# A minibinder against a rubrerythrin diiron-binding domain

The site on this target, a rubrerythrin diiron-binding domain-containing protein from the TACK group, poses a problem of mixed chemistry. Its helices present leucines, tyrosines and a methionine among serines, a histidine and several charged residues. A binder has to cover the nonpolar surface without burying polar groups that lack a partner. All structures and changes in binding described here are computed predictions, not measurements.

Target sequence: MEAGLLPGYRYNRPVLLEMAVAAEESARAFYSALSRRFPGHAAFFNQLAGDEEQHAKTYRRLLSGGEAYASEEERKLADRYIQALETSGLVSSLRKGAERAGEVGDLKSAMQAAVQMEKDTVLLYHSIAMAAGNEDRREIYSIIDVELSHLAKIESLLKTV

Starting binder, 63 residues: MSRLEKLRELQEKYLGFNSPQVKKALEIFVEEGNPEEVKILLESVIRYGIKTNPELKKAYESI

Computed backbone of the complex, before any changes:
């Protein structure tokens, strides 16, 4: 029996990475839709959409890699937390980027929706990194750093609107 | 105020993890009898956030 395939886990590595790919594709769709809705900020939103497309490519590349996980204790904690995030609706809400972009009424509310999406994304990816082996974890934290830079840029723009 | 409550306030104030879904997820954790695991999770998130937020670092060191 391989140590990384212990019974009782709800989320294996492919499932977690596919969850991240779906969130990134949705985030790309969110920012792409915002670029069309708010053409005075199209360059800004297109830059963010491009970053999310690159993150989706990174997560897809990791899917071709081998199975590796954190320690049993870290993986168990992450597994339960990710289950709570899924049950709470956070994971499903991160798949609704195009719908969310269509629902905002103005630029201020679009930026507020973006802030919330970026924060929820950081939390989800942190939980996936807690389950991940060292190589995956490094890649995921690099993506989180970019998401935090998005958050900072959006929060700065919110002060001006 | 308990350490868990203090940790929740820190992450909400400095990191802003306060969406309805996040609050629901933490309630599920507590309902399943995992309050110590919630504390461990929040400390992990806060320690990561300290890397880029010196005001959070100062506040965390004071609890």
């Amino acid at each position: 029996m391989e140590a990384g395939l212990l019974p009782g886990y709800r989320y294996n590595r492919p499932v977690l990475l596919e969850m991240a790919v779906a969130a990134e594709e949705s985030a790309r769709a969110f920012y792409s839709a915002l670029s069309r809705r708010f053409p005075g900020h199209a360059a800004f939103f297109n830059q963010l959409a491009g970053d999310e497309e690159q993150h989706a490519k990174t997560y897809r590349r990791l899917l071709s890699g081998g199975e590796a996980y954190a320690s049993e204790e870290e993986r168990k904690l992450a597994d339960r937390y990710i289950q709570a995030l899924e049950t709470s609706g956070l994971v499903s809400s991160l798949r609704k980027g195009a719908e969310r972009a269509g629902e905002v009424g103005d630029l201020k509310s679009a930026m507020q929706a973006a802030v919330q999406m970026e924060k929820d994304t950081v939390l989800l990816y942190h939980s996936i990194a807690m389950a991940a082996g060292n190589e995956d974890r490094r890649e995921i934290y690099s993506i989180i750093d970019v998401e935090l830079s998005h958050l900072a840029k959006i929060e700065s723009l919110l002060k001006t609107v | 105020m308990s350490r868990l409550e203090k940790l929740r306030e820190l992450q909400e104030k400095y990191l802003g993890f306060n969406s309805p879904q996040v609050k629901k997820a933490l309630e599920i954790f507590v309902e399943e009898g995992n309050p110590e695991e919630v504390k461990i999770l929040l400390e992990s998130v806060i320690r990561y956030g300290i890397k880029t937020n010196p005001e959070l670092k100062k506040a965390y060191e004071s609890i």

The starting binder meets the target through helix 2, helix 3 and the loop before helix 2. Below, residues numbered up to 63 are the binder's, and higher numbers are the target's. Each mutant is made from, and compared with, the best design so far.

## 1. Positions 19 and 41

Replacing S to E at position 19 and L to T at position 41 lowers the rank, so neither is kept. No reliable pose emerges. S19 originally hydrogen-bonds to target D120, which could repel a glutamate, while threonine offers less nonpolar surface than L41 to target Y81 and M130.

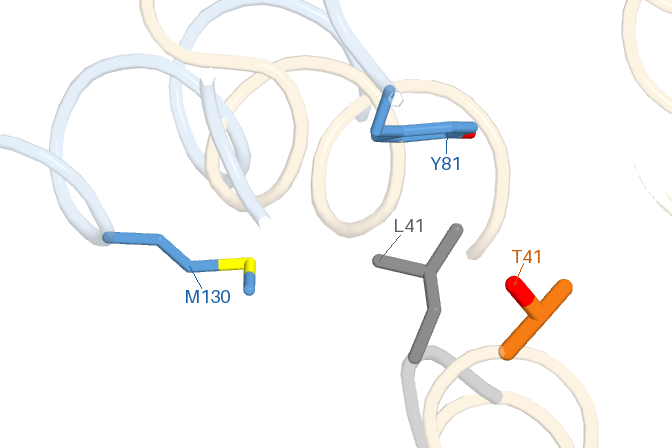
L to T at position 41, overlaid on the earlier pose near Y81 and M130, with the old side chain gray, the new one orange and target residues blue. The close-ups each come from a single predicted structure, whose polar contacts are dashed; the text goes by what most predictions agree on, which may be fewer bonds.

## 2. Position 25

With A to R at position 25, the mutant underperforms in silico and is dropped. A25 rests against target A84 and L85. The mutant cannot be placed with confidence, but a long, charged side chain plausibly suits this nonpolar patch poorly.

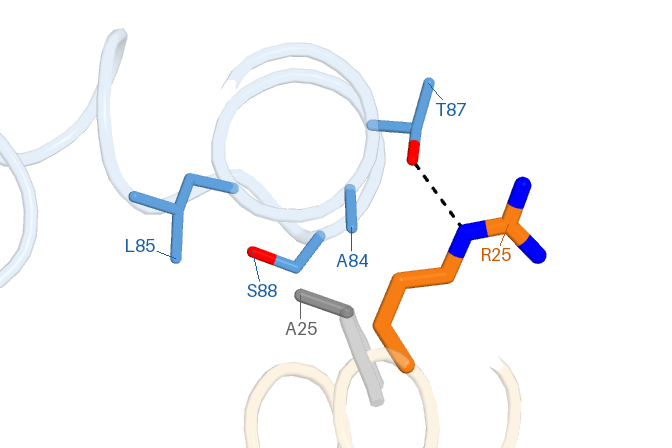
A to R at position 25, with target A84, L85, T87 and S88.

## 3. Positions 19 and 24

The mutant carrying S to L at position 19 and K to E at position 24 ranks far lower and is discarded. Its pose is uncertain. Leucine cannot reproduce the hydrogen bond to target D120, and the second replacement reverses a charge beside target S88. Either could contribute.

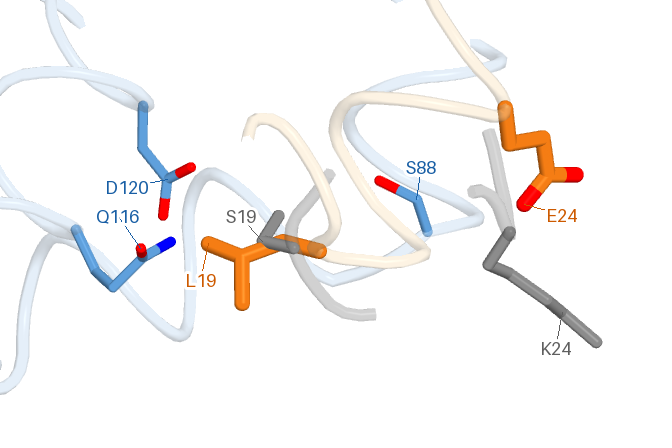
S to L at position 19 and K to E at position 24, with target S88, Q116 and D120.

## 4. Positions 21 and 44

Q to V at position 21 with S to Q at position 44 underperforms badly in silico, leaving the starting design in place. Q21 lies against target S88, G89 and L90, and S44 hydrogen-bonds to target H126. Without a dependable model of the mutant complex, what becomes of either contact is unknown.

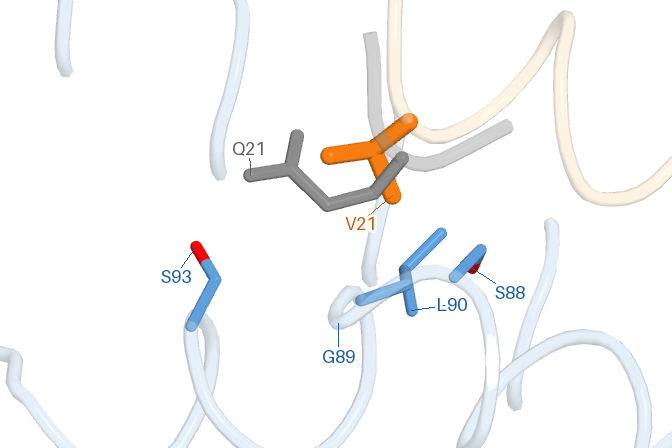
Q to V at position 21, with target S88, G89, L90 and S93.

## 5. Position 21

Q to N at position 21 ranks lower and is not retained. Asparagine keeps the backbone hydrogen bond to target S88, still touches L90 and adds a hydrogen bond to S93, but no longer packs against S88 or G89. Glutamine's extra length may matter more than the added bond.

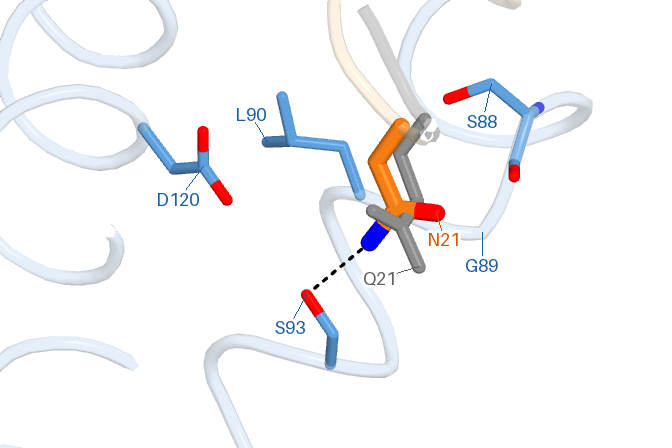
Q to N at position 21, with target S88, G89, L90, S93 and D120.

## 6. Positions 15 and 48

Combining L to S at position 15 and Y to K at position 48 gives a lower-ranking mutant, which is set aside. L15 only grazes target K119, whereas Y48 lies against Y141, I144 and L148 and hydrogen-bonds to D145. Lysine might in principle pair with that aspartate, but no trustworthy pose supports the idea.

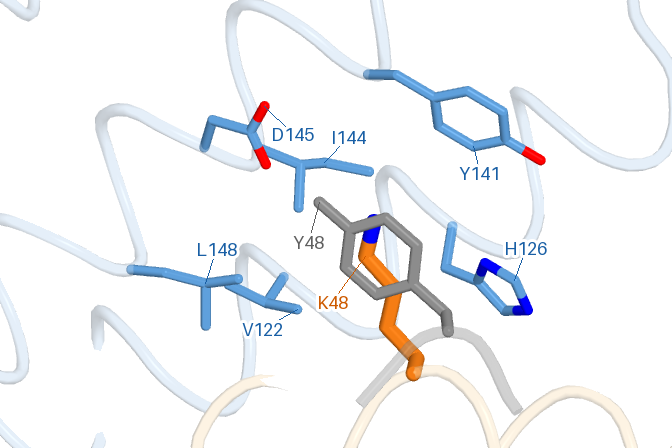
Y to K at position 48, with target H126, Y141, I144, D145 and L148.

## 7. Positions 21 and 29

Q to L at position 21 together with F to H at position 29 ranks much lower, and the starting design stays. The binding pose is unresolved. Leucine removes the amide near target S88, and histidine puts a smaller, polar ring where F29 covers L77, R80 and Y81.

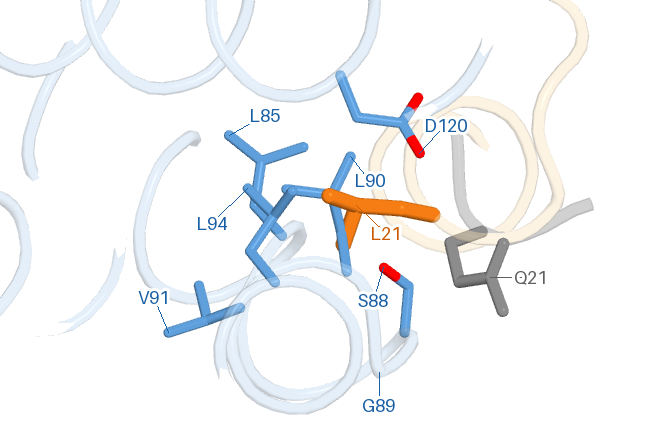
Q to L at position 21, overlaid on the earlier pose near target S88, G89 and L90.

## 8. Positions 25 and 49

A to L at position 25 and G to M at position 49 together outperform the starting design in silico, giving a new best design so far. L25 keeps the contacts with target A84 and L85 and also reaches S88. M49 meets L148, where glycine had no stable contact. The added nonpolar packing probably outweighs Q21's lost contacts with S88, though the credit cannot be divided.

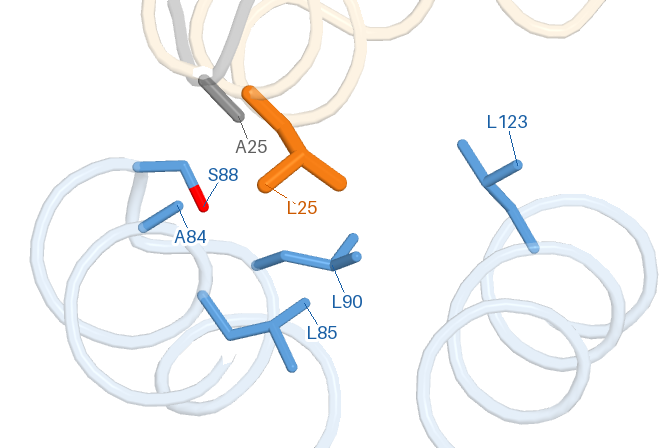
A to L at position 25, with target A84, L85, S88, L90 and L123.

## 9. Positions 19, 25, 33 and 41

A mutant with S to H at position 19, L to H at position 25, G to Q at position 33 and L to F at position 41 ranks far lower and is abandoned. It has no convincing pose. Three interface side chains become rings at once, at target D120, A84 and M130 respectively, so crowding is possible but no single cause stands out.

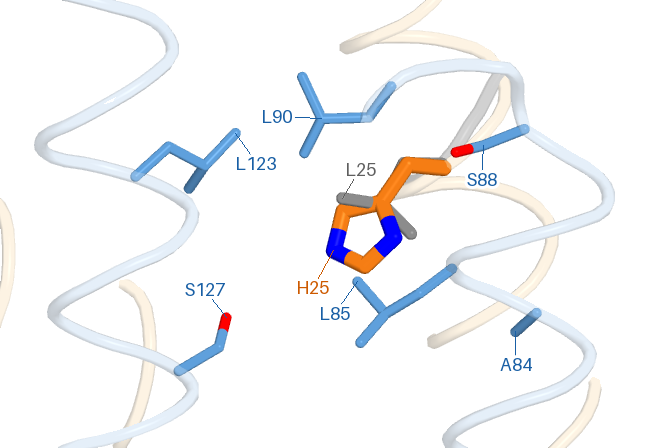
L to H at position 25, with target A84, L85, S88, L90 and L123.

## 10. Position 17

F to H at position 17 underperforms in silico, so phenylalanine remains. From the binder's loop, F17 packs against target K119, V122 and L123, while histidine merely brushes Q116. Contacts gained elsewhere do not compensate, suggesting that this patch favors a hydrophobic ring.

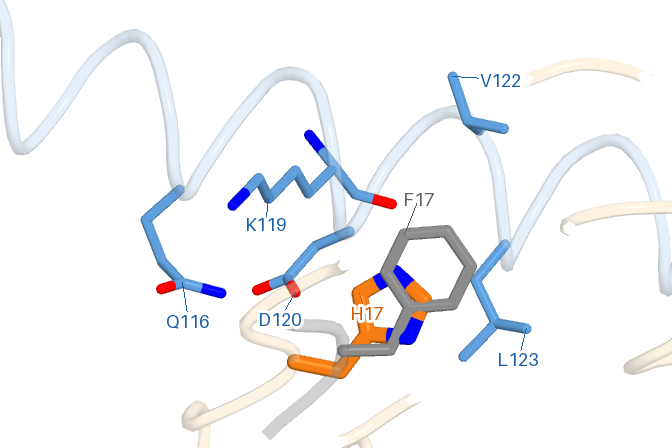
F to H at position 17, with target Q116, K119, V122 and L123.

## 11. Position 48

Y to S at position 48 ranks higher and is carried forward. Tyrosine's packing against target H126, Y141, I144 and L148 disappears, as do its hydrogen bonds to Y141 and D145. In exchange, S48 and S44 both hydrogen-bond to H126, and binder K51 forms a salt bridge with D145. Removing the ring may let helix 3 settle into these polar pairings.

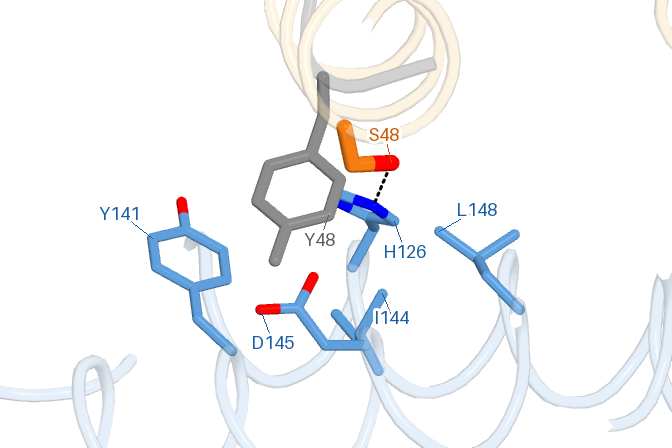
Y to S at position 48, with target H126, Y141, I144, D145 and L148.

## 12. Position 52

With T to I at position 52, the mutant outperforms the best design so far in silico and takes its place. Threonine makes no lasting contact, but isoleucine packs against target L148, L151 and A152, and binder M49 now reaches L151. Exchanging a hydroxyl for more hydrocarbon appears to extend the interface over this nonpolar patch.

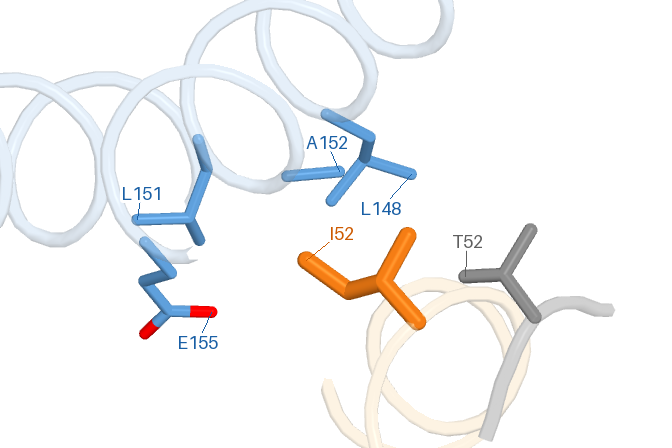
T to I at position 52, with target L148, L151 and A152.

## 13. Positions 28 and 41

I to Q at position 28 plus L to M at position 41 drops the rank sharply, and neither is adopted. Position 28 trades packing on target A84, T87 and S88 for a hydrogen bond to T87. Position 41 keeps M130 but shifts from H126 to L123. Lost nonpolar cover could explain the result, although the two effects are not separated.

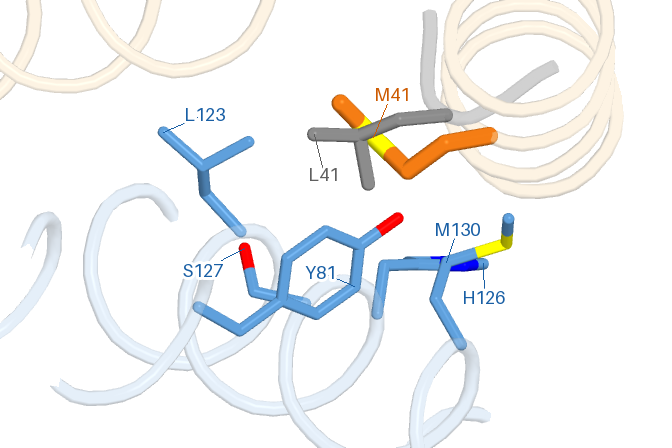
L to M at position 41, with target L123, H126 and M130.

## 14. Position 45

V to G at position 45 underperforms by a wide margin in silico, and valine stays. V45 packs against target H126, which glycine hardly reaches. Binder F17 and L25 also lose contact with L123. Glycine probably leaves a gap, and its flexibility may destabilize helix 3.

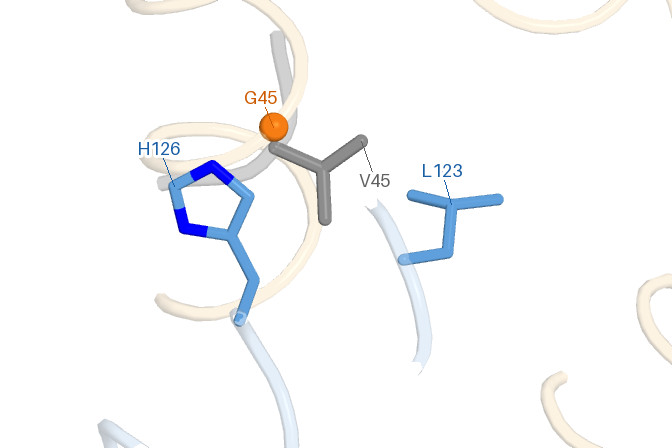
V to G at position 45, with target L123 and H126.

## 15. Positions 15, 32, 34 and 44

Together, L to A at position 15, E to I at position 32, N to E at position 34 and S to N at position 44 rank higher, and all are kept. A15 preserves a backbone hydrogen bond to target K119, I32 adds packing against Q83, and E34 just reaches R80. N44 gives up the hydrogen bond to H126 for glancing contacts. The new packing and an acid near arginine may help, but none is tested alone.

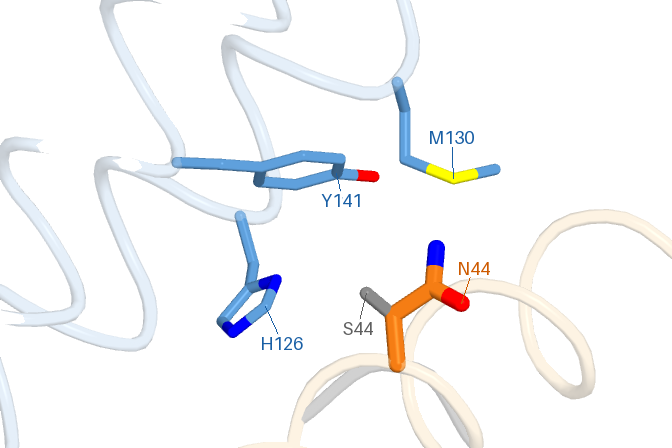
S to N at position 44, with target H126, M130 and Y141.

## 16. Positions 41 and 48

The pairing of L to Y at position 41 and S to V at position 48 ranks far lower and is rejected. Y41 gains target Y81 and hydrogen bonds to H126 and S127, but loses M130. V48 touches L148 at the cost of serine's bond to H126, and binder M49 leaves L151. The new contacts evidently do not make up for the changed fit.

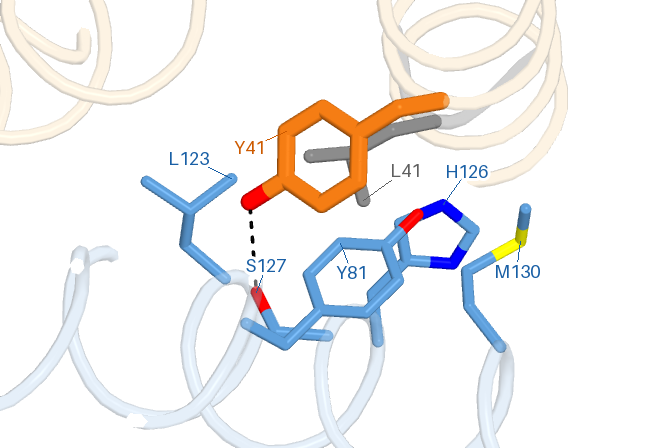
L to Y at position 41, with target Y81, H126, S127 and M130.

## 17. Positions 40 and 52

I to F at position 40 with I to A at position 52 underperforms in silico, so both isoleucines remain. F40 contacts target M130 as before. A52 loses L148, L151 and A152, and binder M49 again leaves L151. Position 52 is the likelier cause, consistent with mutant 12.

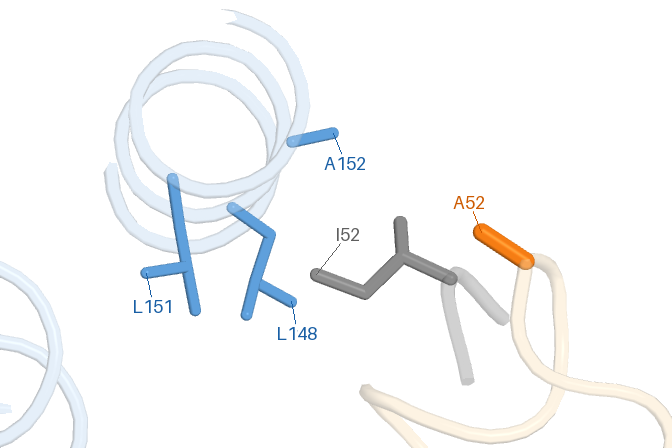
I to A at position 52, with target L148, L151 and A152.

## 18. Positions 41 and 51

When L to V at position 41 accompanies K to S at position 51, the mutant ranks lower and is not kept. V41 retains target M130 but exchanges H126 for Y81. S51 loses the salt bridge to D145, and binder M49 slips off L151. Both the shorter hydrophobic side chain and the missing charge could matter.

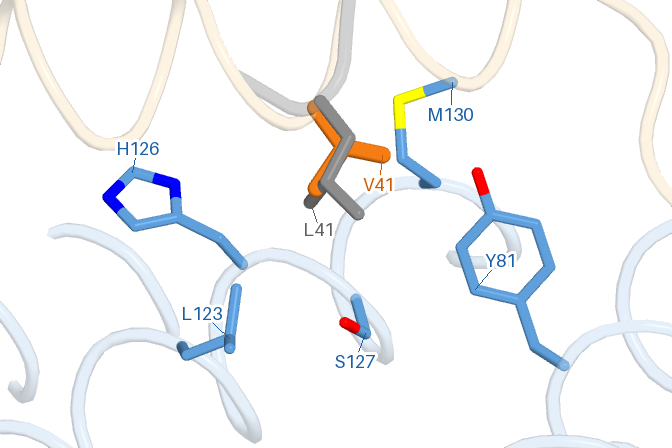
L to V at position 41, with target Y81, H126 and M130.

## 19. Positions 22 and 26

V to A at position 22 and L to F at position 26 outperform the best design so far in silico and are adopted. A22 largely withdraws from target L123, and F26 packs there, where L26 had no consistent contact. Binder G16 gains a backbone hydrogen bond to K119, and F17 gains V122. The smaller residue may make room for the ring one helical turn away.

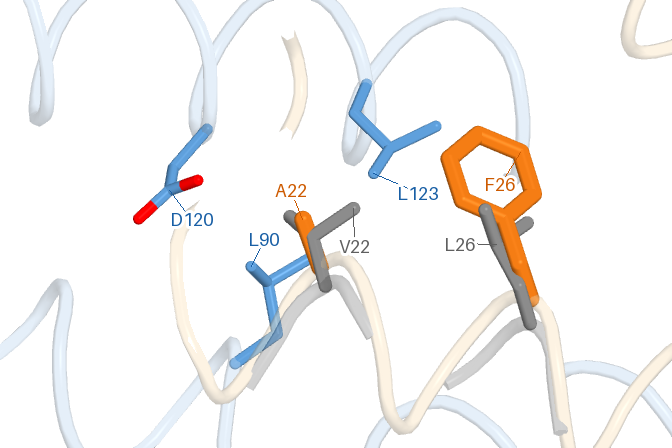
V to A at position 22 and L to F at position 26, with target L90, D120 and L123.

## The resulting design

The overall best is mutant 19, which accumulates the replacements of mutants 8, 11, 12, 15 and 19. It ranks far higher than the starting design, and its interface is predicted with confidence.

Final sequence: MSRLEKLRELQEKYAGFNSPQAKKLFEIFVEIGEPEEVKILLENVIRSMIKINPELKKAYESI

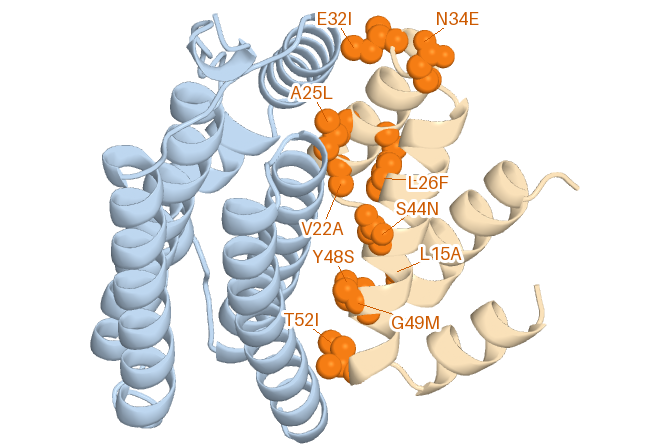
The final complex, with the target pale blue, the binder pale orange and side chains that differ from the start as orange spheres.

## What the target wants from a binder

The predictions favor hydrophobic cover across the site. Binder F17, L25 and F26 gather around target L123, with a small residue at position 22. L25, I28 and F29 cover the helix bearing A84. L41 and V45 meet H126, I40 and L41 meet M130, and M49 and I52 reach the patch around L151. Single replacements support F17, V45 and I52 most directly.

The favored polar contacts are specific: S19 with target D120, E37 with R80, S48 with H126 and K51 with D145. Position 48 does best with serine among the residues tried, and glutamine is preferred to asparagine at position 21.

The models disfavor histidine at position 17, arginine at 25 and glycine at 45. Every mutant altering S19 or L41 also ranks lower, though always alongside other replacements, so keeping those two is the cautious choice. Extra contacts alone are a poor guide, since tyrosine at position 48 touches much more of the target than serine yet gives weaker predicted binding.